An arginine in the C-terminal tail of limonene-1,2-epoxide hydrolase from Nocardia stands out at this binding site, sitting beside an aspartate in a loop rich in nonpolar residues. Other loops and two helical stretches of the target complete the surface, which faces an 89-residue minibinder.

Target sequence: MRAVIETFYDRTSAKDMAGVLDLCTDDLRMRIPFDPVVAVREVNGKEVLRDISQQALQMYDSYRQIVTSIEPMLDPNVWLVTVKGDLVVRSTGLPYRNDYLTVFRFRDGKIAEWVTYHDPIRQLVAFGVDRLPPAE

Starting binder sequence: SRRWALHMLAHLIEYMVRHGAKLKSVADQTTDFSIAFNFYRYFLSPEDAARIQELIERAKAIKADDEEAKREAKRLMEQALAIVERAAR

Here is the predicted structure of the unmutated complex.
């Protein structure tokens, strides 16, 4: 499971989403609850994620993620991963650096779920956002 | 949410309108415009999406990169911005 997580981030940094999804179950569930840029907060299914992630990756000129820790939880199928992101936003040319916390859940040696938490303000700043819409 | 997504699209287009000509060729601005639109297009009505797609096709047809070409690209992006801002309200 550790080696699968290492491969996941190597392939993500190479923008190889087909290779990332080969590590996942067909019924993969992915969540990104705090992402202000990606319009979808939860994705169900490998093929849906393929389409969304390919579009999202086009928004960056550089997409590097550096794993800082990989820790098994009390459930041996659940792993806590910390990551530093070092990206460049295509439209602004601005650096985007963030810290990520990702929880992976495995089934039969493949990634069945992951949820990623990150600082939404750093992302908005990198996209050049200088104002927010009124609260709803 | 739809409103938030359209705010982000409007912001990206507005950023290109304000800064694009100084930083990028017309071709590169058109690519950025297309990427931003395609990412958020399904939050727009089919009618609004079709109008913006037409503006992108006109921008793609600009083959020059002189100041006049950059002003025309900016004008097309300003028209798309107005559509998105209206849709976001």
């Amino acid at each position: 499971m550790r080696a699968v997580i290492e491969t996941f981030y190597d392939r993500t940094s190479a923008k190889d989403m087909a290779g990332v999804l080969d590590l996942c179950t067909d019924d993969l569930r992915m969540r990104i609850p705090f992402d202000p840029v990606v319009a979808v907060r939860e994705v169900n299914g490998k093929e849906v994620l393929r389409d969304i992630s390919q579009q999202a990756l086009q928004m960056y000129d550089s997409y590097r993620q550096i794993v800082t820790s990989i820790e098994p939880m009390l459930d041996p199928n659940v792993w806590l991963v910390t990551v530093k992101g070092d990206l460049v936003v295509r439209s602004t040319g601005l650096p985007y650096r963030n810290d990520y916390l990702t929880v992976f859940r495995f089934r039969d040696g493949k990634i069945a779920e992951w949820v990623t938490y990150h600082d939404p303000i750093r992302q908005l700043v990198a996209f050049g956002v200088d104002r927010l819409p009124p609260a709803e | 949410s739809r409103r938030w997504a359209l705010h982000m699209l409007a912001h990206l287009i507005e950023y290109m309108v304000r800064h694009g000509a100084k930083l990028k060729s017309v071709a590169d601005q058109t690519t950025d415009f297309s990427i931003a639109f395609n990412f958020y297009r399904y939050f727009l009505s089919p009618e609004d999406a079709a109008r913006i797609q037409e503006l992108i096709e006109r921008a793609k047809a600009i083959k020059a990169d002189d100041e006049e070409a950059k002003r025309e690209a900016k004008r097309l992006m300003e028209q798309a911005l107005a559509i998105v801002e209206r849709a976001a309200r």

Every structure and binding outcome here comes from prediction, and nothing has been measured.

The arginine is target Arg131. In the starting model, binder helix 1 runs along the tail that holds it, while helix 2 meets target Val37 to Ala39, the helix around Met59 and the loop at Arg90. Each variant makes one edit to the current lead, the best binder so far, which at first is the starting design.

## Variant 1: binder position 40

Glutamate in place of Tyr40, on helix 2, is disfavored by the calculation. The tyrosine hydrogen-bonds to the backbone of target Val37, whereas the variant cannot be placed reliably on the target. A charged group may suit this nonpolar loop poorly, but there are no dependable new contacts to confirm that. Tyr40 stays.

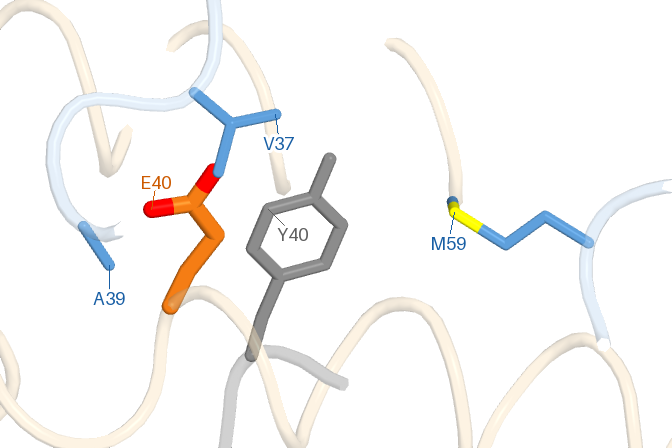
Glutamate (orange) in place of binder Tyr40 (gray), with target Val37, Ala39 and Met59 in blue. These views use one predicted model apiece and draw its polar contacts as dashes; the text goes by what most predictions agree on, which may be fewer bonds.

## Variant 2: binder position 16

Serine in place of Met16, on helix 1, is predicted to stabilize the complex, and this variant becomes the current lead. The methionine only grazes target Ser91, and the serine has no lasting target contact. Binder Lys24 gains a hydrogen bond to the Ser91 backbone, while binder Met8 leaves target Leu124 and binder Glu14 loses its salt bridge to target Arg131. Any benefit seems indirect.

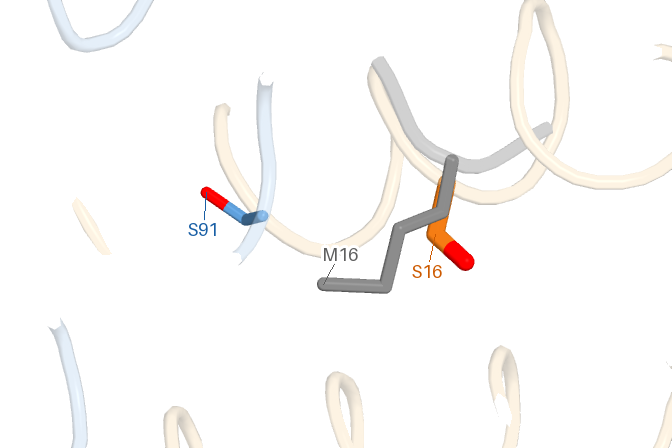
Serine in place of binder Met16, with target Ser91.

## Variant 3: binder position 7

Tryptophan in place of His7, on helix 1, is favored by the calculation and carried forward. Histidine touches only target Pro133, while tryptophan spreads across Val129, Arg131, Leu132, Pro133 and Pro134. Its broad double ring probably suits the prolines and other nonpolar surfaces of this tail. Among other gains, binder Arg3 meets target Pro134 and binder Met8 meets target Phe127.

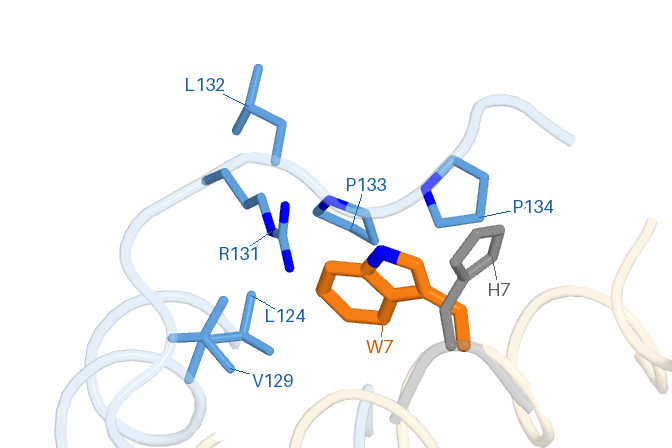
Tryptophan in place of binder His7, with target Val129 and Arg131 to Pro134.

## Variant 4: binder position 32

With leucine in place of Asp32, on helix 2, the complex is predicted to be greatly destabilized. Aspartate forms a salt bridge with target Arg90 and rests against Ser91. Leucine touches both and reaches target Met59, but cannot pair with a charge. Binder Asp28 picks up a bridge to Arg90, apparently without making up the loss, so Asp32 is kept.

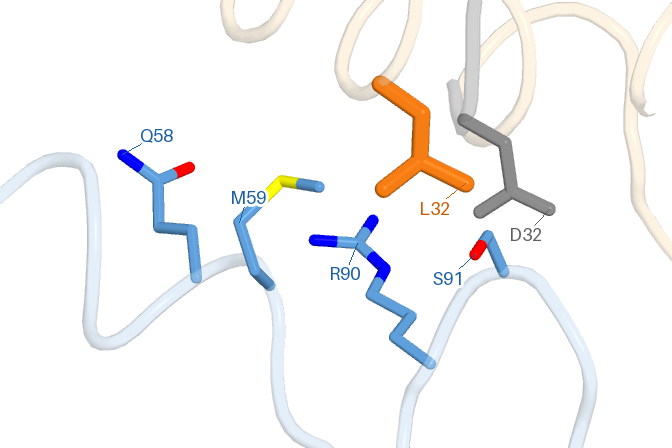
Leucine in place of binder Asp32, with target Met59, Arg90 and Ser91.

## Variant 5: binder position 11

Leucine in place of His11, on helix 1, is strongly disfavored by the calculation and is dropped. Histidine hydrogen-bonds to the backbone of target Phe127 and lies against Gly128 and Val129, whereas leucine touches only Arg131. Binder Trp7 also loses target Val129, and binder Met8 loses target Phe127, suggesting a looser fit along this stretch.

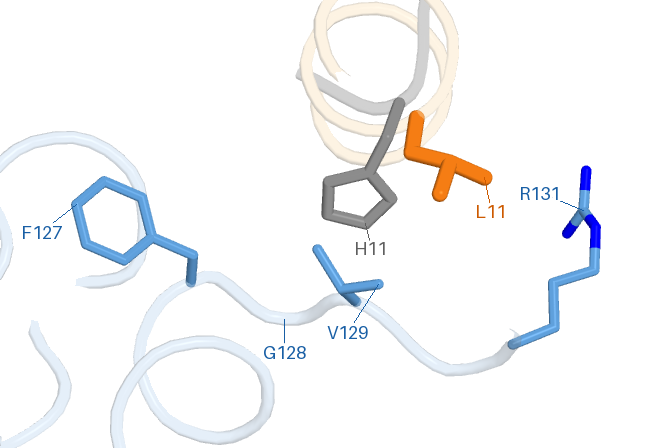
Leucine in place of binder His11, with target Phe127, Gly128, Val129 and Arg131.

## Variant 6: binder position 11

Arginine in place of His11 is predicted to stabilize the complex, joining Ser16 and Trp7 in the current lead. It gives up the backbone hydrogen bond and lies against target Val129 and Arg131, despite the neighboring positive charges.

Binder Met8, Leu12 and Arg18 gain contacts with target Leu124, Phe127 and Asp130, respectively, but they do so in the leucine variant too. A likelier distinction is that the long arginine side chain keeps hold of Val129 and leaves the contacts of binder Trp7 intact.

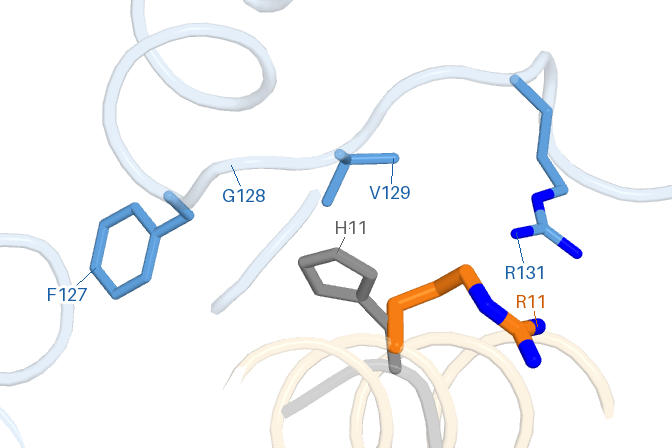
Arginine in place of binder His11, with target Phe127, Gly128, Val129 and Arg131.

## Variant 7: binder position 7

Leucine in place of Trp7 is predicted to destabilize the complex severely. Of the target stretch from Val129 to Pro134 that tryptophan spans, leucine retains only Pro133. Binder Trp4 also loses its hydrogen bond to the backbone of target Pro36. Nonpolar character alone seems insufficient here, and Trp7 remains.

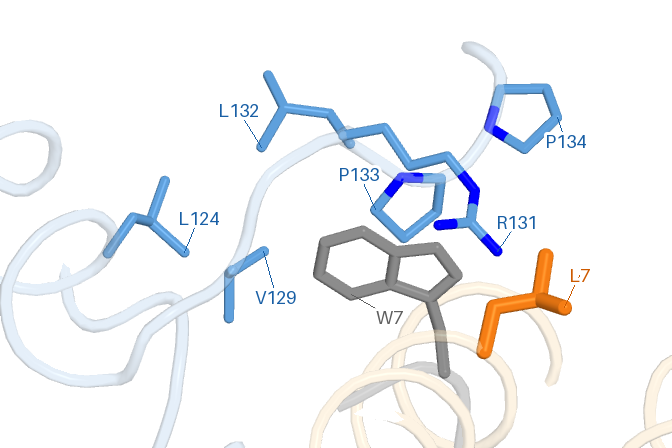
Leucine in place of binder Trp7, with target Val129 and Arg131 to Pro134.

## Variant 8: binder position 15

Phenylalanine in place of Tyr15, on helix 1, is neither favored nor disfavored by the calculation. Both rings sit against target Thr92 and Gly128, so the hydroxyl appears to add little. The current lead keeps its tyrosine.

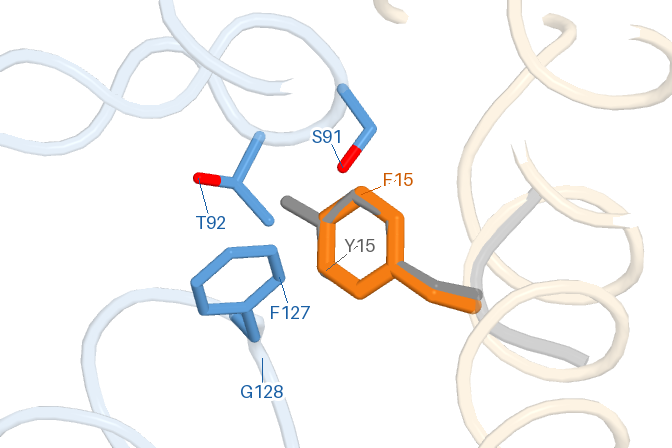
Phenylalanine in place of binder Tyr15, with target Thr92 and Gly128.

## Variant 9: binder position 43

Putting methionine in place of Phe43, on helix 2, gives a variant that the calculation heavily disfavors. The ring rests on target Ala39, while the more flexible methionine finds no consistent partner. Binder Ile35 and Tyr40 gain contacts, but binder Trp4 loses its hydrogen bond to target Pro36. The rigid ring may help seat this target loop, and it is retained.

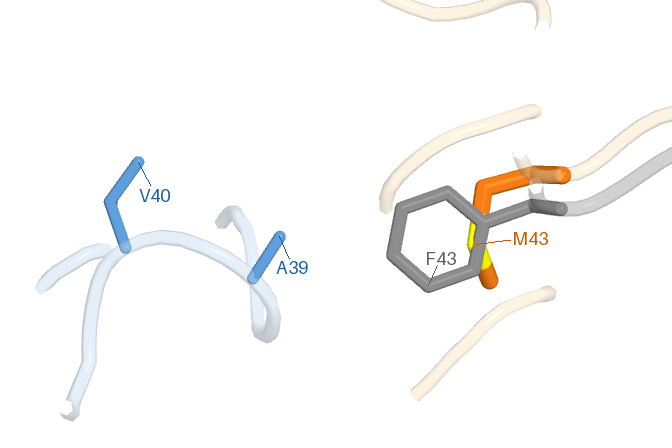
Methionine in place of binder Phe43, with target Ala39 and Val40.

## Variant 10: binder position 14

Glutamine in place of Glu14, on helix 1, is predicted to destabilize the complex. In the current lead, the glutamate again forms a salt bridge with target Arg131, which glutamine reduces to a hydrogen bond. The negative charge plausibly matters because binder Arg11 and Arg18 both lie near that same arginine. Glu14 stays.

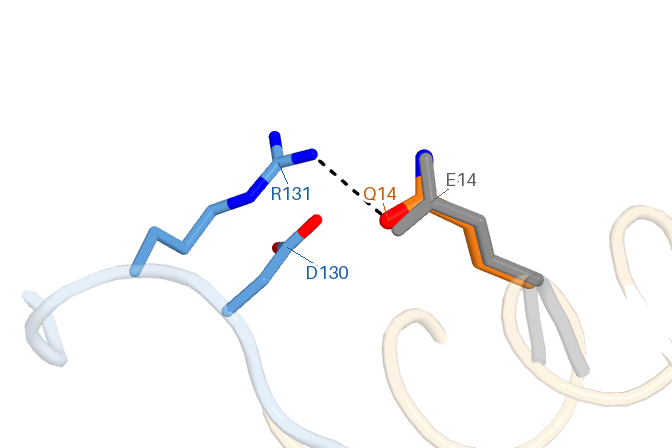
Glutamine in place of binder Glu14, with target Asp130 and Arg131.

## Variant 11: binder position 7

Isoleucine in place of Trp7 is disfavored by a wide margin in the calculation and is set aside. Like leucine, it reaches only target Pro133, and binder Met8 again loses target Val37 and Phe127. Both aliphatic edits point to a need for the breadth of the tryptophan ring.

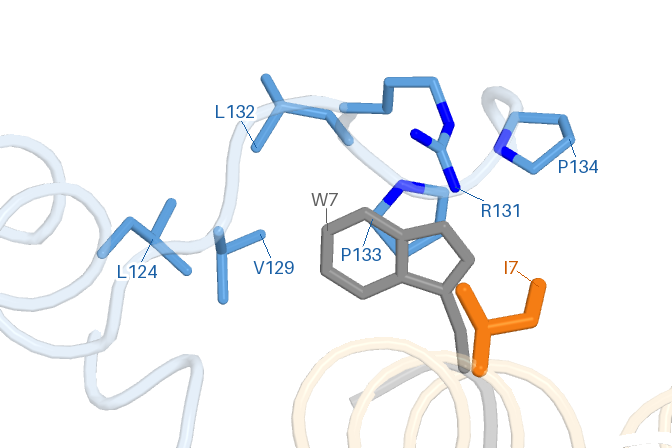
Isoleucine in place of binder Trp7, with target Val129 and Arg131 to Pro134.

## Variant 12: binder position 32

Valine in place of Asp32 brings a large predicted destabilization and is not kept. It trades the salt bridge for packing against target Met59, Arg90 and Ser91, as leucine does. Binder Lys24 gains a bridge to target Asp61, but binder Met8 loses target Phe127 and Val129. A smaller nonpolar group seems no substitute for the charge either.

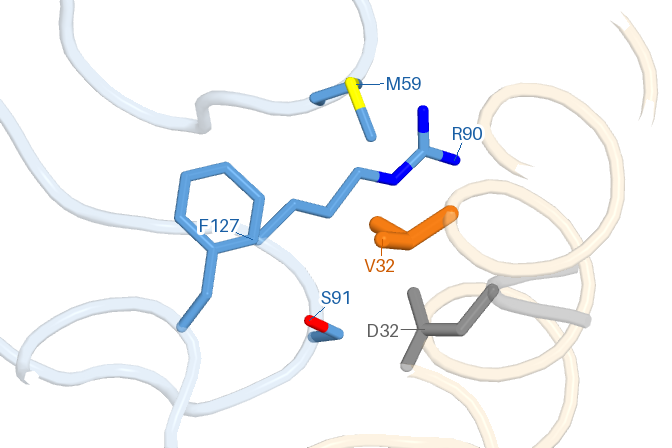
Valine in place of binder Asp32, with target Met59, Arg90 and Ser91.

## Variant 13: binder position 18

With tryptophan in place of Arg18, on helix 1, the design is disfavored by the calculation. Arginine forms a salt bridge with target Asp130 while sitting close to target Arg131. Tryptophan removes that possible repulsion along with the bridge, and merely brushes Arg131. The attraction probably counts for more, and Arg18 remains.

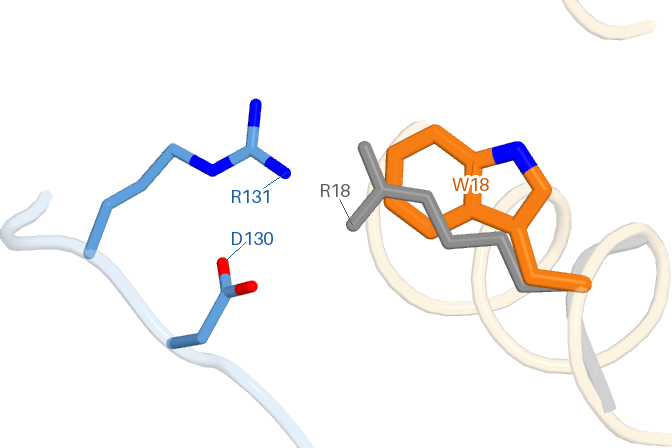
Tryptophan in place of binder Arg18, with target Asp130 and Arg131.

## Variant 14: binder position 39

Valine in place of Phe39, on helix 2, leaves the predicted stability about level. Phenylalanine contacts target Val38, Gln55, Ala56 and Met59, of which valine keeps Gln55 and Met59. Binder Ile35 also comes into contact with Met59, perhaps compensating for the smaller side chain. The current lead is unchanged.

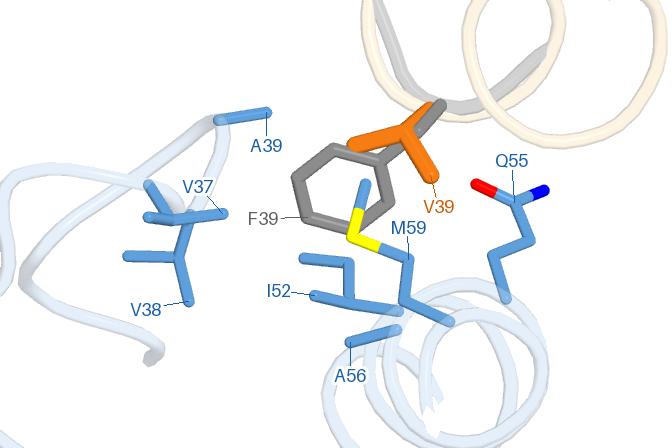
Valine in place of binder Phe39, with target Val38, Gln55, Ala56 and Met59.

## Variant 15: binder position 32

Asparagine in place of Asp32 is strongly disfavored by the calculation. It has nearly the same shape and still touches target Ser91, but offers target Arg90 a hydrogen bond instead of a salt bridge. Taken with leucine and valine, this is the clearest sign that the negative charge itself matters. Asp32 stays.

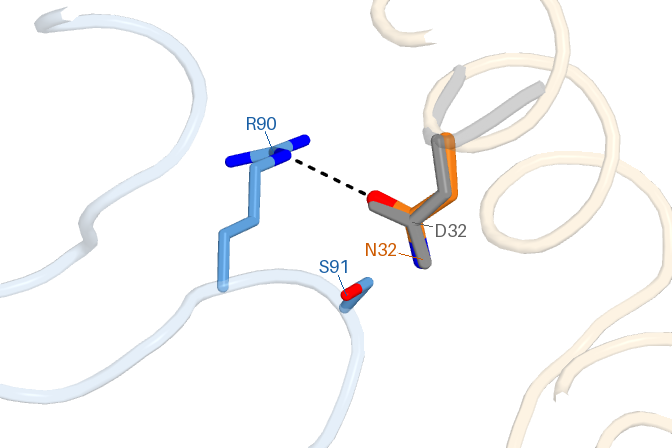
Asparagine in place of binder Asp32, with target Arg90 and Ser91.

## Variant 16: binder position 36

Threonine in place of Ala36, on helix 2, is predicted to destabilize the complex and is discarded. Alanine makes glancing contact with target Met59, and threonine makes none that persists. These contacts explain little, although threonine's branched side chain is generally less suited to a helix.

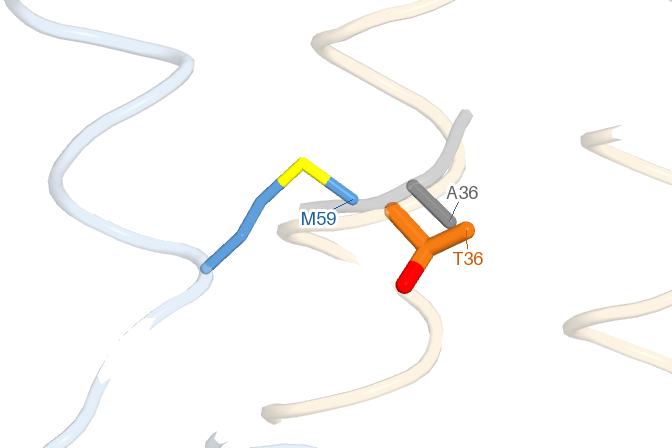
Threonine in place of binder Ala36, with target Met59.

## Variant 17: binder position 4

For histidine in place of Trp4, on helix 1, the calculation shows no clear preference. Histidine preserves the hydrogen bond to the backbone of target Pro36 and the packing against Pro36 and Pro133, though it loses Glu136. A smaller ring that can donate a hydrogen bond seems sufficient. The current lead retains Trp4.

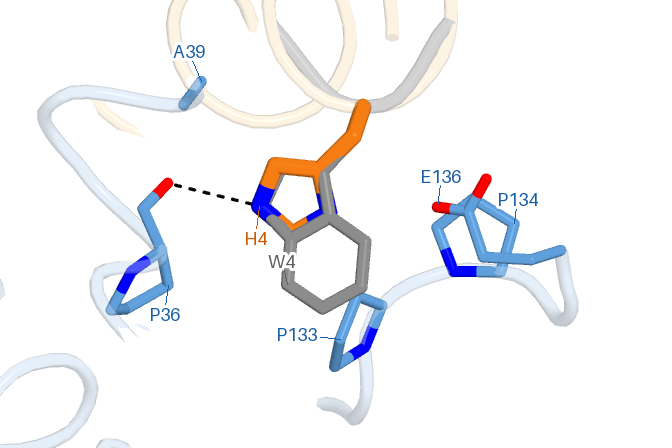
Histidine in place of binder Trp4, with target Pro36, Pro133 and Glu136.

## Variant 18: binder position 39

Histidine in place of Phe39 is predicted neither to stabilize nor to destabilize the complex appreciably, so Phe39 stays. Histidine keeps target Val38, Ala56 and Met59, loses Gln55, and both touches Ala39 and hydrogen-bonds to its backbone. The gains and losses appear to balance.

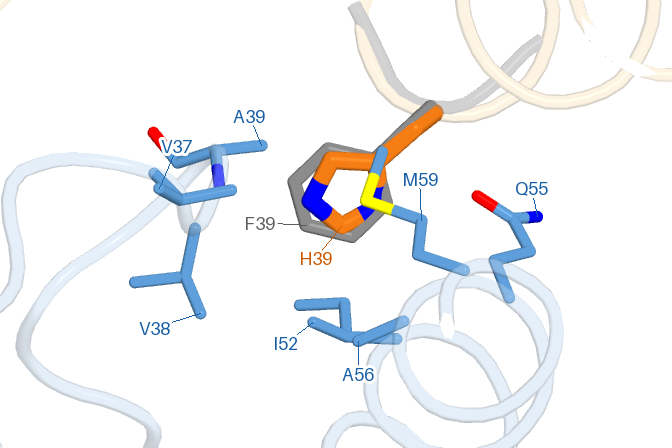
Histidine in place of binder Phe39, with target Val38, Ala39, Ala56 and Met59.

## Variant 19: binder position 39

Aspartate in place of Phe39 is sharply disfavored by the calculation and is not adopted. No reliable bound arrangement emerges, so its contacts are unknown. Since valine and histidine are tolerated, the likely cost is placing a negative charge in the largely nonpolar patch of target Val38, Ala56 and Met59.

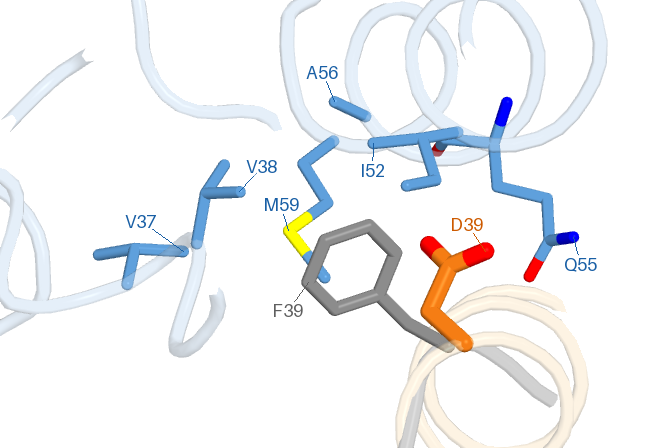
Aspartate in place of binder Phe39, overlaid on the earlier design's pose, with target Val38, Gln55, Ala56 and Met59.

## The resulting design

The best design overall is variant 6, with serine in place of Met16, tryptophan in place of His7 and arginine in place of His11. The calculation strongly favors it over the start, and its interface is predicted with confidence.

Final binder sequence: SRRWALWMLARLIEYSVRHGAKLKSVADQTTDFSIAFNFYRYFLSPEDAARIQELIERAKAIKADDEEAKREAKRLMEQALAIVERAAR

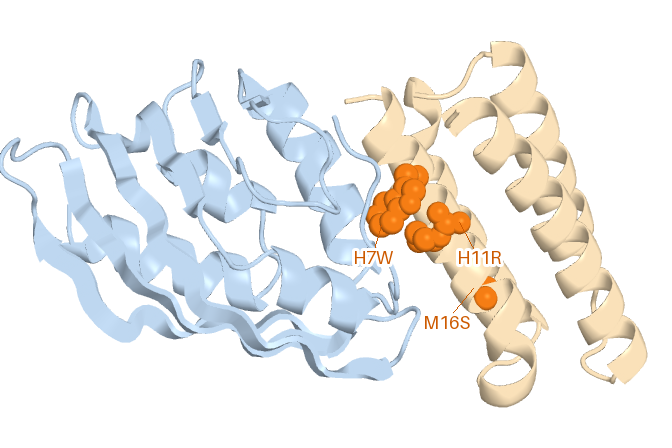
The whole final complex, with the target pale blue, the binder pale orange and the side chains that differ from the start as orange spheres.

On binder helix 1, the predictions favor broad coverage of the target's tail. That means tryptophan at position 7 and a residue at 11 that keeps contact with target Val129, with arginine the best of those tried. They also favor paired charges, with binder Glu14 facing target Arg131 and binder Arg18 facing target Asp130. Binder position 4 accepts either hydrogen-bonding ring tested, 15 accepts tyrosine or phenylalanine, and 16 does better with serine than with methionine.

On binder helix 2, they favor a negative charge at 32 opposite target Arg90, a small alanine at 36, and tyrosine at 40 and phenylalanine at 43 against the target loop from Val37 to Ala39. Binder position 39 tolerates uncharged side chains of quite different sizes.

The binder edits to avoid, by these predictions, are smaller aliphatic groups at 7, leucine at 11, methionine at 43, acidic residues at 39 or 40, and uncharged replacements for the salt-bridging residues at 14, 18 and especially 32.